Q: What surface does this minibinder cover on its target, the PEPxxWA-CTERM sorting domain-containing protein from Sphingomonas aliaeris?

Target sequence: MTTLLTATASILIAVPANAAIYFVNQSVGSISVIGSISTNDTIGSLQTGDITDFSLKLTSAANTVTLNSANAFFVTGGEGLVASSEAVTFNFSNSANSFFYFFDGFANFVCGASGEQGGCTGVNNTLEATVDPTFVSIPKFGSYKFATAGAVPETATWGMMIAGFGMIGAAMRSRRRSTKVSFA

Starting binder, 69 residues: NNDDEKKIIKEIIEIIKEILKILKDIIKAIQKKIKEDPENKDELEKIQNEVLDIIFYLEDILKKLMDQL

Predicted starting complex, target first:
């Protein structure tokens, strides 16, 4: 006995358009970086204008500062900062020659640099942050997940998942999918 | 003496921070201009990159000066 609507219609849309907000929860050594960045829904390599808003709270043992679109700027160069439907990642490979930089015009920043860029303070392949007077620079290599897309509530709207999983056909005669969303 | 040297270093640090504030405002002005004049985006981005190089250089100097305190 098959419930008409349950087992065969369990396709979840992981809609890229709903991943316009990414959450940052990072540690750069002793500095915590927590907040969000918003995009214009671009998937792929990000340009500076593709980040439309941001708010990053940087916390050291001594001080807390917030970098946001009102008091700071964001800039990126190269192709190493990449958005997907799941994350914003930065490529710390020697050949990427890329950077990203959030800076409040005083001394407080978060920066990643790879390749011949030389880093934000002149050191290649580093993730750096400053909450004045605390500065941390740590080496990084490979793909780094800087931000994660927020959980998108599952909806009964089942536009097709285009990510190559193929369509679940009506041939699911003996299987039932149970979908559970847990958001913490 | 060592106390006098550190006082001079602190004064230099504050001057550099003021310069960085000006450079940040220049970056924001360039980014606004890019939105308003996308036909000149490539030229404006070159200027932005030159200003960024100065910012990166000054941040490196700041780090080194602060280590001497």
């Amino acid at each position: 006995m098959t419930t008409l609507l349950t087992a065969t219609a369990s396709i979840l849309i992981a809609v890229p358009a709903n991943a316009a907000i990414y959450f940052v929860n990072q540690s750069v050594g002793s500095i915590s970086v927590i907040g969000s960045i918003s995009t214009n829904d671009t998937i792929g390599s990000l340009q500076t204008g593709d980040i439309t808003d941001f708010s990053l709270k940087l916390t050291s043992a001594a001080n807390t500062v917030t970098l946001n679109s009102a008091n700071a700027f964001f800039v990126t160069g190269g192709e190493g900062l990449v958005a997907s439907s799941e994350a914003v990642t930065f490529n710390f490979s020697n050949s990427a020659n890329s950077f990203f930089y959030f800076f409040d015009g005083f001394a407080n920043f978060v920066c990643g640099a790879s390749g011949e860029q030389g880093g934000c303070t002149g050191v290649n392949n580093t993730l750096e942050a400053t909450v004045d007077p605390t500065f941390v620079s740590i080496p990084k290599f490979g793909s780094y997940k800087f931000a994660t897309a927020g959980a998108v509530p599952e909806t009964a709207t089942w536009g097709m998942m285009i990510a190559g999983f193929g369509m679940i056909g009506a041939a699911m005669r003996s299987r039932r999918r149970s979908t559970k969303v847990s958001f913490a | 003496n060592n106390d006098d040297e550190k006082k001079i270093i602190k004064e230099i640090i504050e001057i550099i921070k003021e310069i960085l504030k000006i450079l940040k405002d220049i970056i924001k002005a360039i980014q606004k201009k890019i939105k308003e004049d996308p036909e000149n985006k490539d030229e404006l981005e070159k200027i932005q990159n030159e200003v960024l190089d100065i910012i990166f250089y000054l941040e490196d100097i700041l780090k080194k000066l602060m280590d001497q305190l």

A: It covers a largely aromatic patch of strands, including target F73, V75, F99, Y101, F103 and F109, and the surrounding loops. Binder helix 1 rests L20, K24 and I27 on this patch, while K28 and Q31 hydrogen-bond to the target backbone. Helix 2 adds L52, I55, F56 and E59. All structures and effects described here are computed predictions, with no binding measurements behind them.

Q: Would you estimate that F56->W in the binder improves, impairs or maintains binding?

A: It likely improves binding. On helix 2, F56 lies against target F99, Y101 and C120. Tryptophan keeps these partners and also reaches target G119, although binder D60 loses touch with target T121. The larger ring probably covers more of the area where strands and loop meet. W56 joins the parent sequence, the best design so far, from which each new candidate is made.

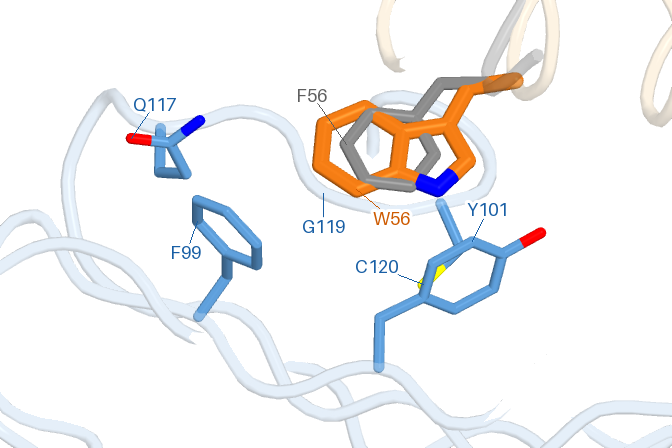
F56->W beside target F99, Y101, G119 and C120, with the old side chain gray, the new one orange and target residues blue. These views use one predicted model apiece and draw its polar contacts as dashes; only those that persist from model to model count as bonds in the text.

Q: Does K24->M bring about stronger binding than that of the parent sequence?

A: No, predicted binding weakens. K24, on helix 1, lies along target F73, F103, D104 and G105. Methionine loses F103, and a new hydrogen bond from binder K28 to the backbone of target A70 apparently does not compensate. Lysine's long hydrocarbon stem may already suit this surface.

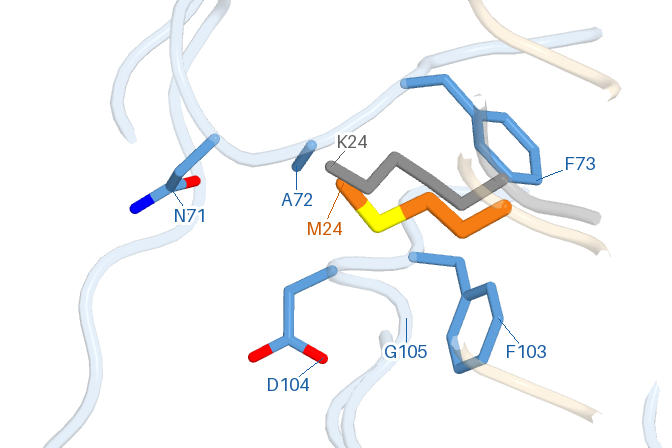
K24->M with target F73, F103, D104 and G105.

Q: Could L52->F cost the binder some of its grip on the target?

A: Yes, the modelled grip loosens greatly. L52, on helix 2, nestles among target F73, V75, F99 and Y101. The candidate cannot be placed reliably, so its contacts are unknown, but a rigid ring may be too bulky for that space.

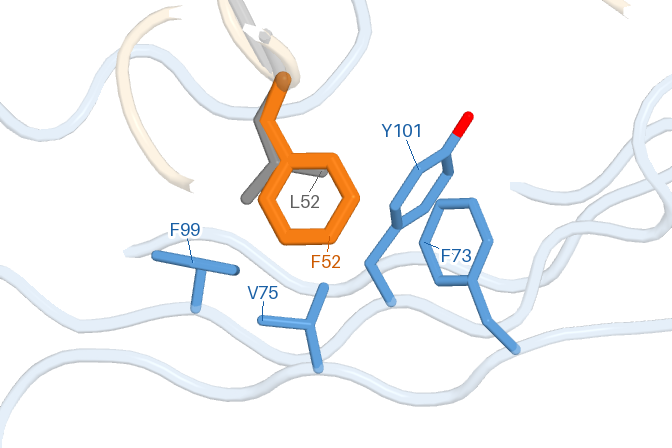
L52->F laid onto the parent's pose, among target F73, V75, F99 and Y101.

Q: Is Q31->E deleterious to binding?

A: Yes, it is predicted to be highly deleterious. Q31, on helix 1, hydrogen-bonds to the backbone of target F74, and no dependable complex emerges with glutamate. The shapes are similar, but glutamate is charged and lacks the amide's hydrogen-bond donor, which that backbone contact may require.

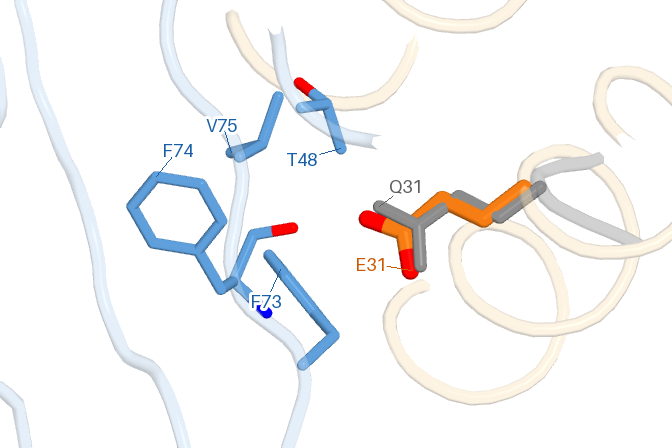
Q31->E overlaid on the parent's pose, near target T48, F73, F74 and V75.

Q: What is the expected binding outcome of Q31->S?

A: Probably much diminished binding, with the binder's position left uncertain. Serine can donate a hydrogen bond but is presumably too short to reach target F74 as glutamine does. Together with the glutamate result, this suggests that both reach and chemistry matter.

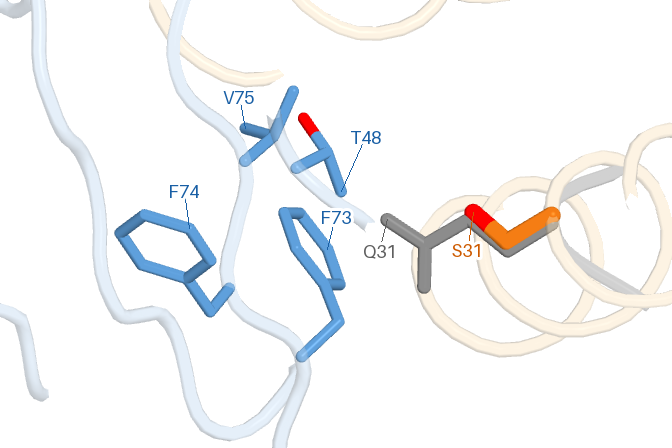
Q31->S in the parent's pose, with target T48, F73, F74 and V75.

Q: What is your estimate for Q48->D: does it improve, impair or maintain binding?

A: It likely impairs binding severely. Q48, on helix 2, only grazes target V75, yet the candidate has no convincing placement. So slight a contact does not explain the loss.

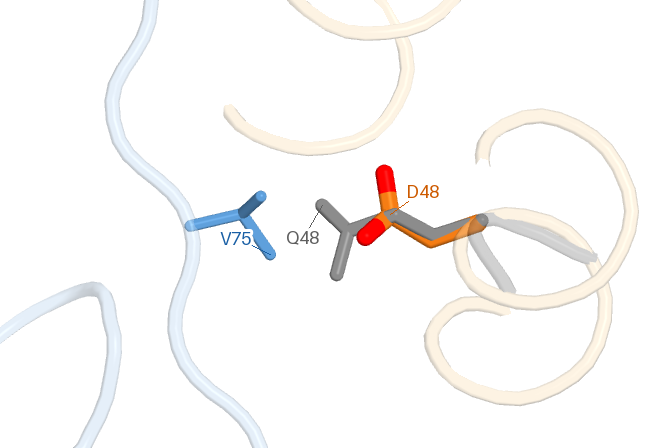
Q48->D superimposed on the parent's pose, beside target V75.

Q: Does Q48->E give stronger binding than the parent sequence?

A: No, computed binding is far weaker, again without a trustworthy arrangement. Glutamate preserves glutamine's length, so shortening cannot account for both results. A negative charge may be unwelcome beside nonpolar target V75.

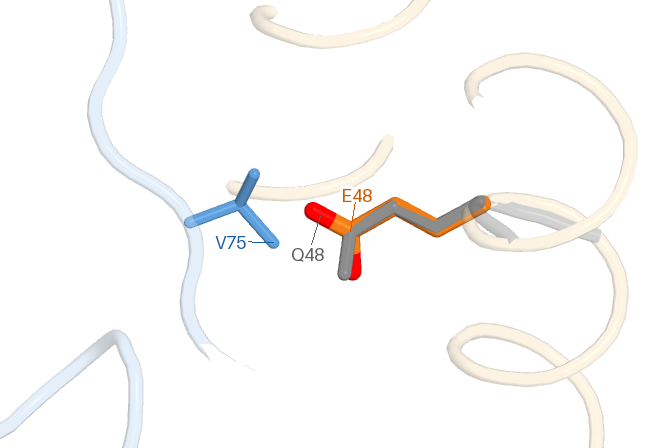
Q48->E beside target V75, using the parent's pose.

Q: Could K17->M together with L62->I cost the binder some grip?

A: Yes, the predicted grip loosens sharply. In the parent sequence, K17 on helix 1 only brushes target G105 and D132, as L62 on helix 2 does target A107. The candidate's contacts cannot be read with confidence. Losing a positive charge near target D132 might matter, as might placing a beta-branched residue in a helix, but neither substitution is isolated.

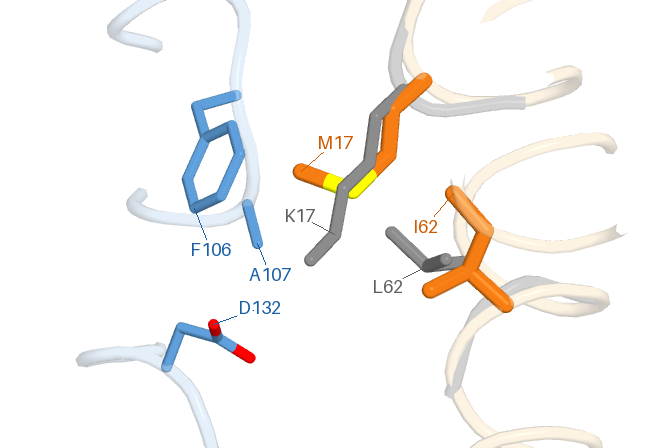
K17->M and L62->I laid onto the parent's pose, with target F106, A107 and D132.

Q: Is L20->K deleterious to binding of the target?

A: Yes, the prediction is that it is deleterious. Leucine and lysine both touch target F103 from helix 1, so the contacts alone do not explain it. Holding a charge against an aromatic patch may carry a cost in lost hydration.

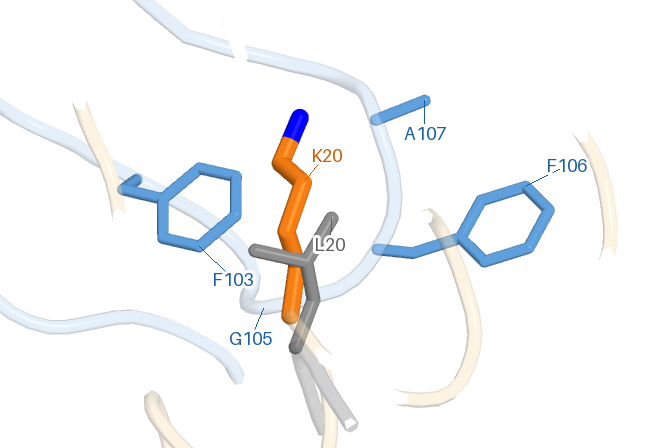
L20->K with target F103, G105, F106 and A107.

Q: What outcome do you expect from K17->L with L52->K?

A: Probably greatly diminished binding, and no clear docking position. Binder K17 has only marginal contact with target G105 and D132, whereas L52 sits among target F73, V75, F99 and Y101. Burying a charge there is the more plausible cause, though the pair leaves that unproven.

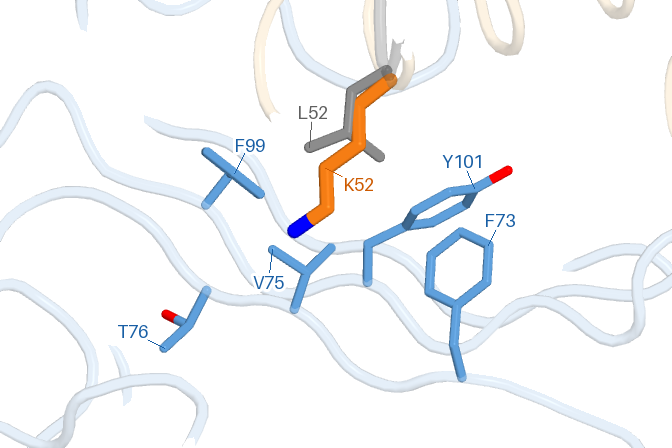
L52->K overlaid on the parent's pose, among target F73, V75, F99 and Y101.

Q: Would K28->G with E59->I improve, impair or maintain binding?

A: The pair likely impairs it badly, leaving the complex unresolved. In the parent sequence, K28 hydrogen-bonds to the backbone of target S69 and A72, while E59 hydrogen-bonds to target Y101 and lies against F103 and F109. Neither replacement can make side-chain hydrogen bonds, and glycine may also destabilize helix 1. Either substitution could be responsible.

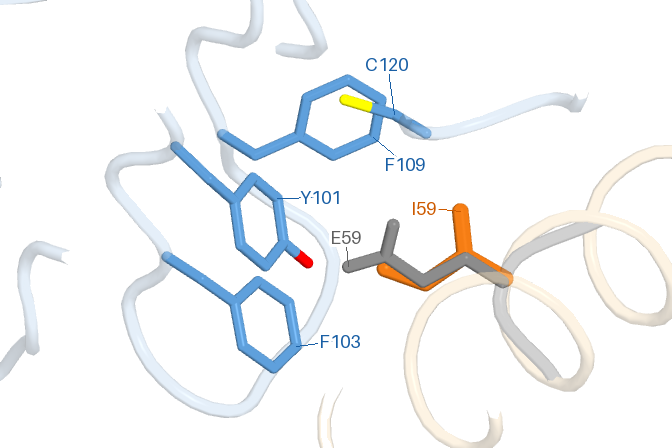
E59->I in the parent's pose, near target Y101, F103 and F109.

Q: Does L52->A bring about stronger binding?

A: No, modelled binding weakens drastically, and no reliable pose emerges. Alanine probably leaves a gap where leucine meets target F73, V75, F99 and Y101. Since phenylalanine also fares poorly, the site seems to need a particular size and shape as well as a nonpolar group.

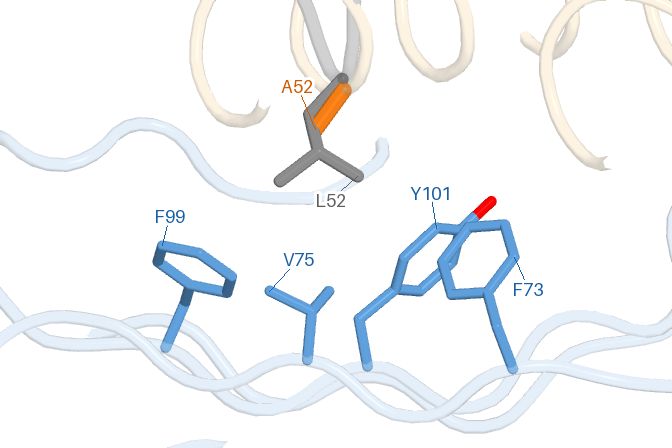
L52->A superimposed on the parent's pose, with target F73, V75, F99 and Y101.

Q: Could L20->Y with E59->Q cost the binder some of its hold?

A: No, the predicted hold tightens greatly. Where L20 meets only target F103, tyrosine extends to loop residues G105 and F106 too. Binder Q59 retains the hydrogen bond to target Y101 and the contact with F109, but gives up F103. Binder K24 also loses target D104.

Broader coverage of the loop may help, as may removing a charge beside aromatic rings, but the credit cannot be divided. Both substitutions enter the parent sequence.

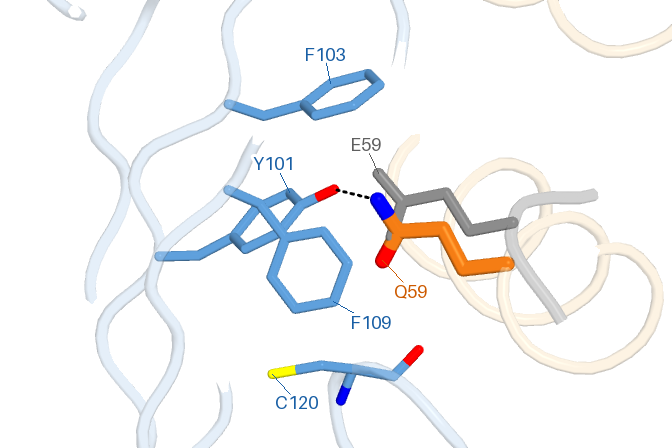
E59->Q with target Y101, F103 and F109.

Q: Is M66->Y deleterious to binding?

A: No, it is predicted to be advantageous. Near the end of helix 2, M66 touches target P133. Tyrosine preserves that contact, leans on target D132 and hydrogen-bonds to it. A ring tipped with a hydroxyl seems well matched to neighbouring proline and aspartate residues. Y66 is carried forward.

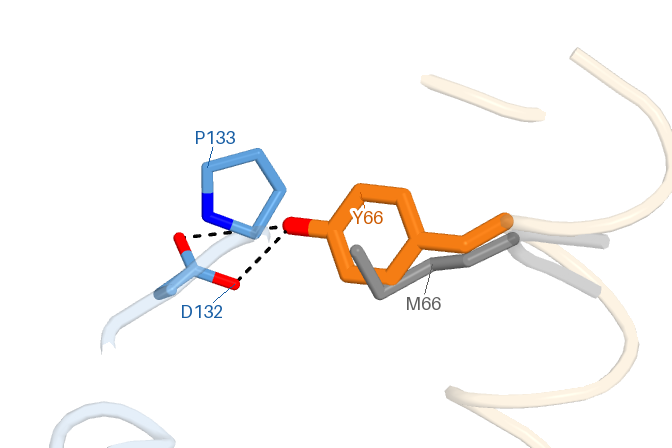
M66->Y beside target D132 and P133.

Q: What is the expected outcome of Q59->K with Y66->E?

A: Probably far poorer binding, with no credible placement. Binder Q59 hydrogen-bonds to target Y101 and rests against it and F109, while Y66 engages target D132 and P133. Lysine would bring charge to the aromatic patch, and glutamate could repel D132. Either or both may contribute.

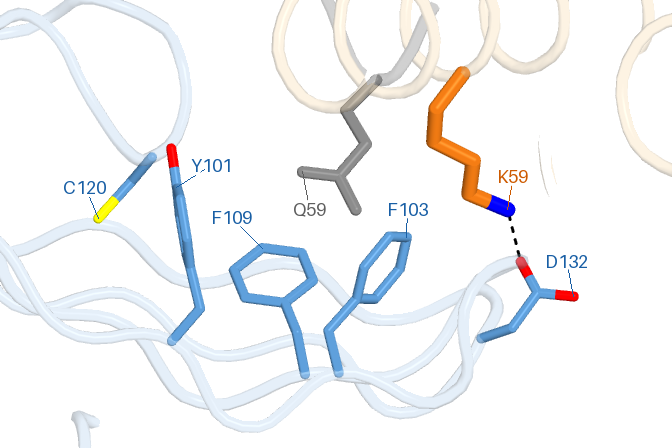
Q59->K with target Y101, F103, F109 and D132.

Q: Do you estimate that Q31->Y improves, impairs or maintains binding?

A: It likely impairs binding heavily, and the new contacts are uncertain. Tyrosine is probably too bulky to reproduce glutamine's bond to the backbone of target F74. As with glutamate and serine, the result points to a need for a precisely placed amide.

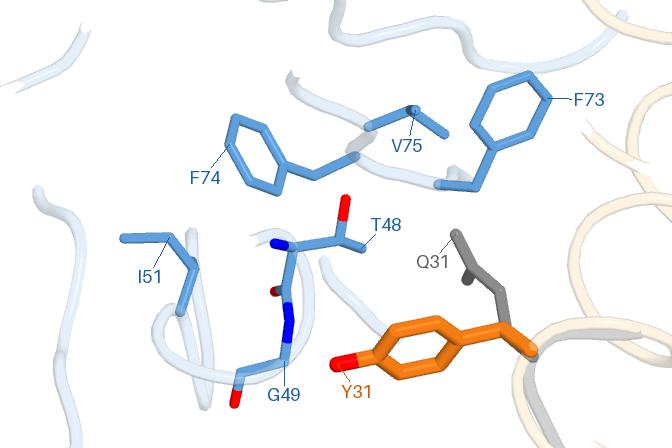
Q31->Y laid onto the parent's pose, near target T48, F73, F74 and V75.

Q: Does L52->W with L62->K yield stronger binding than the parent sequence?

A: No, expected binding falls steeply, and the binder has no well-defined position. Tryptophan may overcrowd leucine's place among target F73, V75, F99 and Y101, consistent with the phenylalanine result. Binder L62 only skims target A107, but a cost from lysine there cannot be excluded.

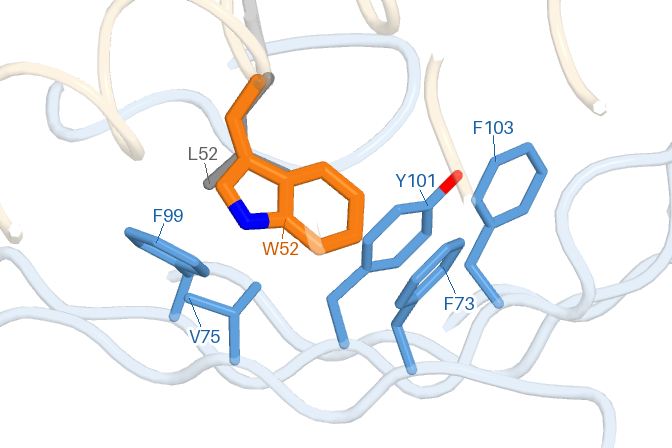
L52->W among target F73, V75, F99, Y101 and F103.

Q: Which design comes out best overall?

A: The candidate carrying F56->W, L20->Y, E59->Q and M66->Y, which is predicted to bind far better than the starting design and has a confidently modelled interface.

Its sequence is: NNDDEKKIIKEIIEIIKEIYKILKDIIKAIQKKIKEDPENKDELEKIQNEVLDIIWYLQDILKKLYDQL

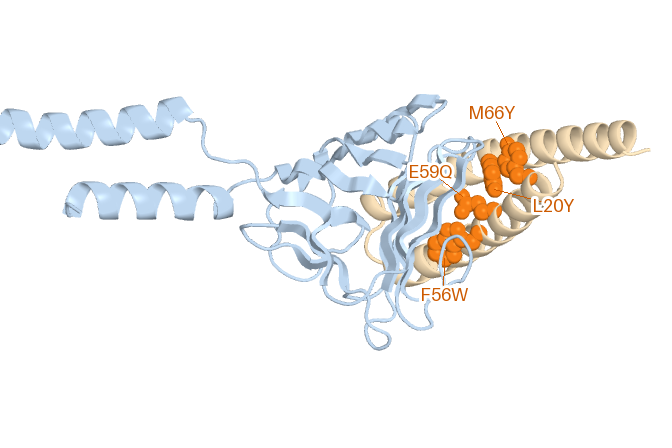
The whole final complex, with the target pale blue, the binder pale orange and side chains that differ from the start as orange spheres.

Q: What does this target want from a binder?

A: The predictions favor a closely fitted nonpolar centre on helix 2: leucine at 52, I55 against target F73, Y101 and F103, and a broad tryptophan ring at 56 reaching target G119 and C120. They also favor tyrosine at 20, which in the final design meets target F103, G105 and A107, together with neutral glutamine at 59, bonded to target Y101.

Around that centre, they favor well-placed hydrogen bonds, from binder Q31 to the backbone of target F74 and from binder Y66 to target D132. Lysine is preferred over methionine at 24. The best design also retains K28 for its backbone bonds and K17 for a salt bridge to target D132, although neither is varied alone.

They argue against shrinking or enlarging binder L52, replacing the amide at 31, and putting an acid at 48 or lysine at 20. Charges at 52, 59 and 66 look unfavorable too, on the weaker evidence of paired substitutions. Larger aromatic side chains seem to help where they can spread onto the target's loops, and to hurt where the existing residue already fits closely against the strands.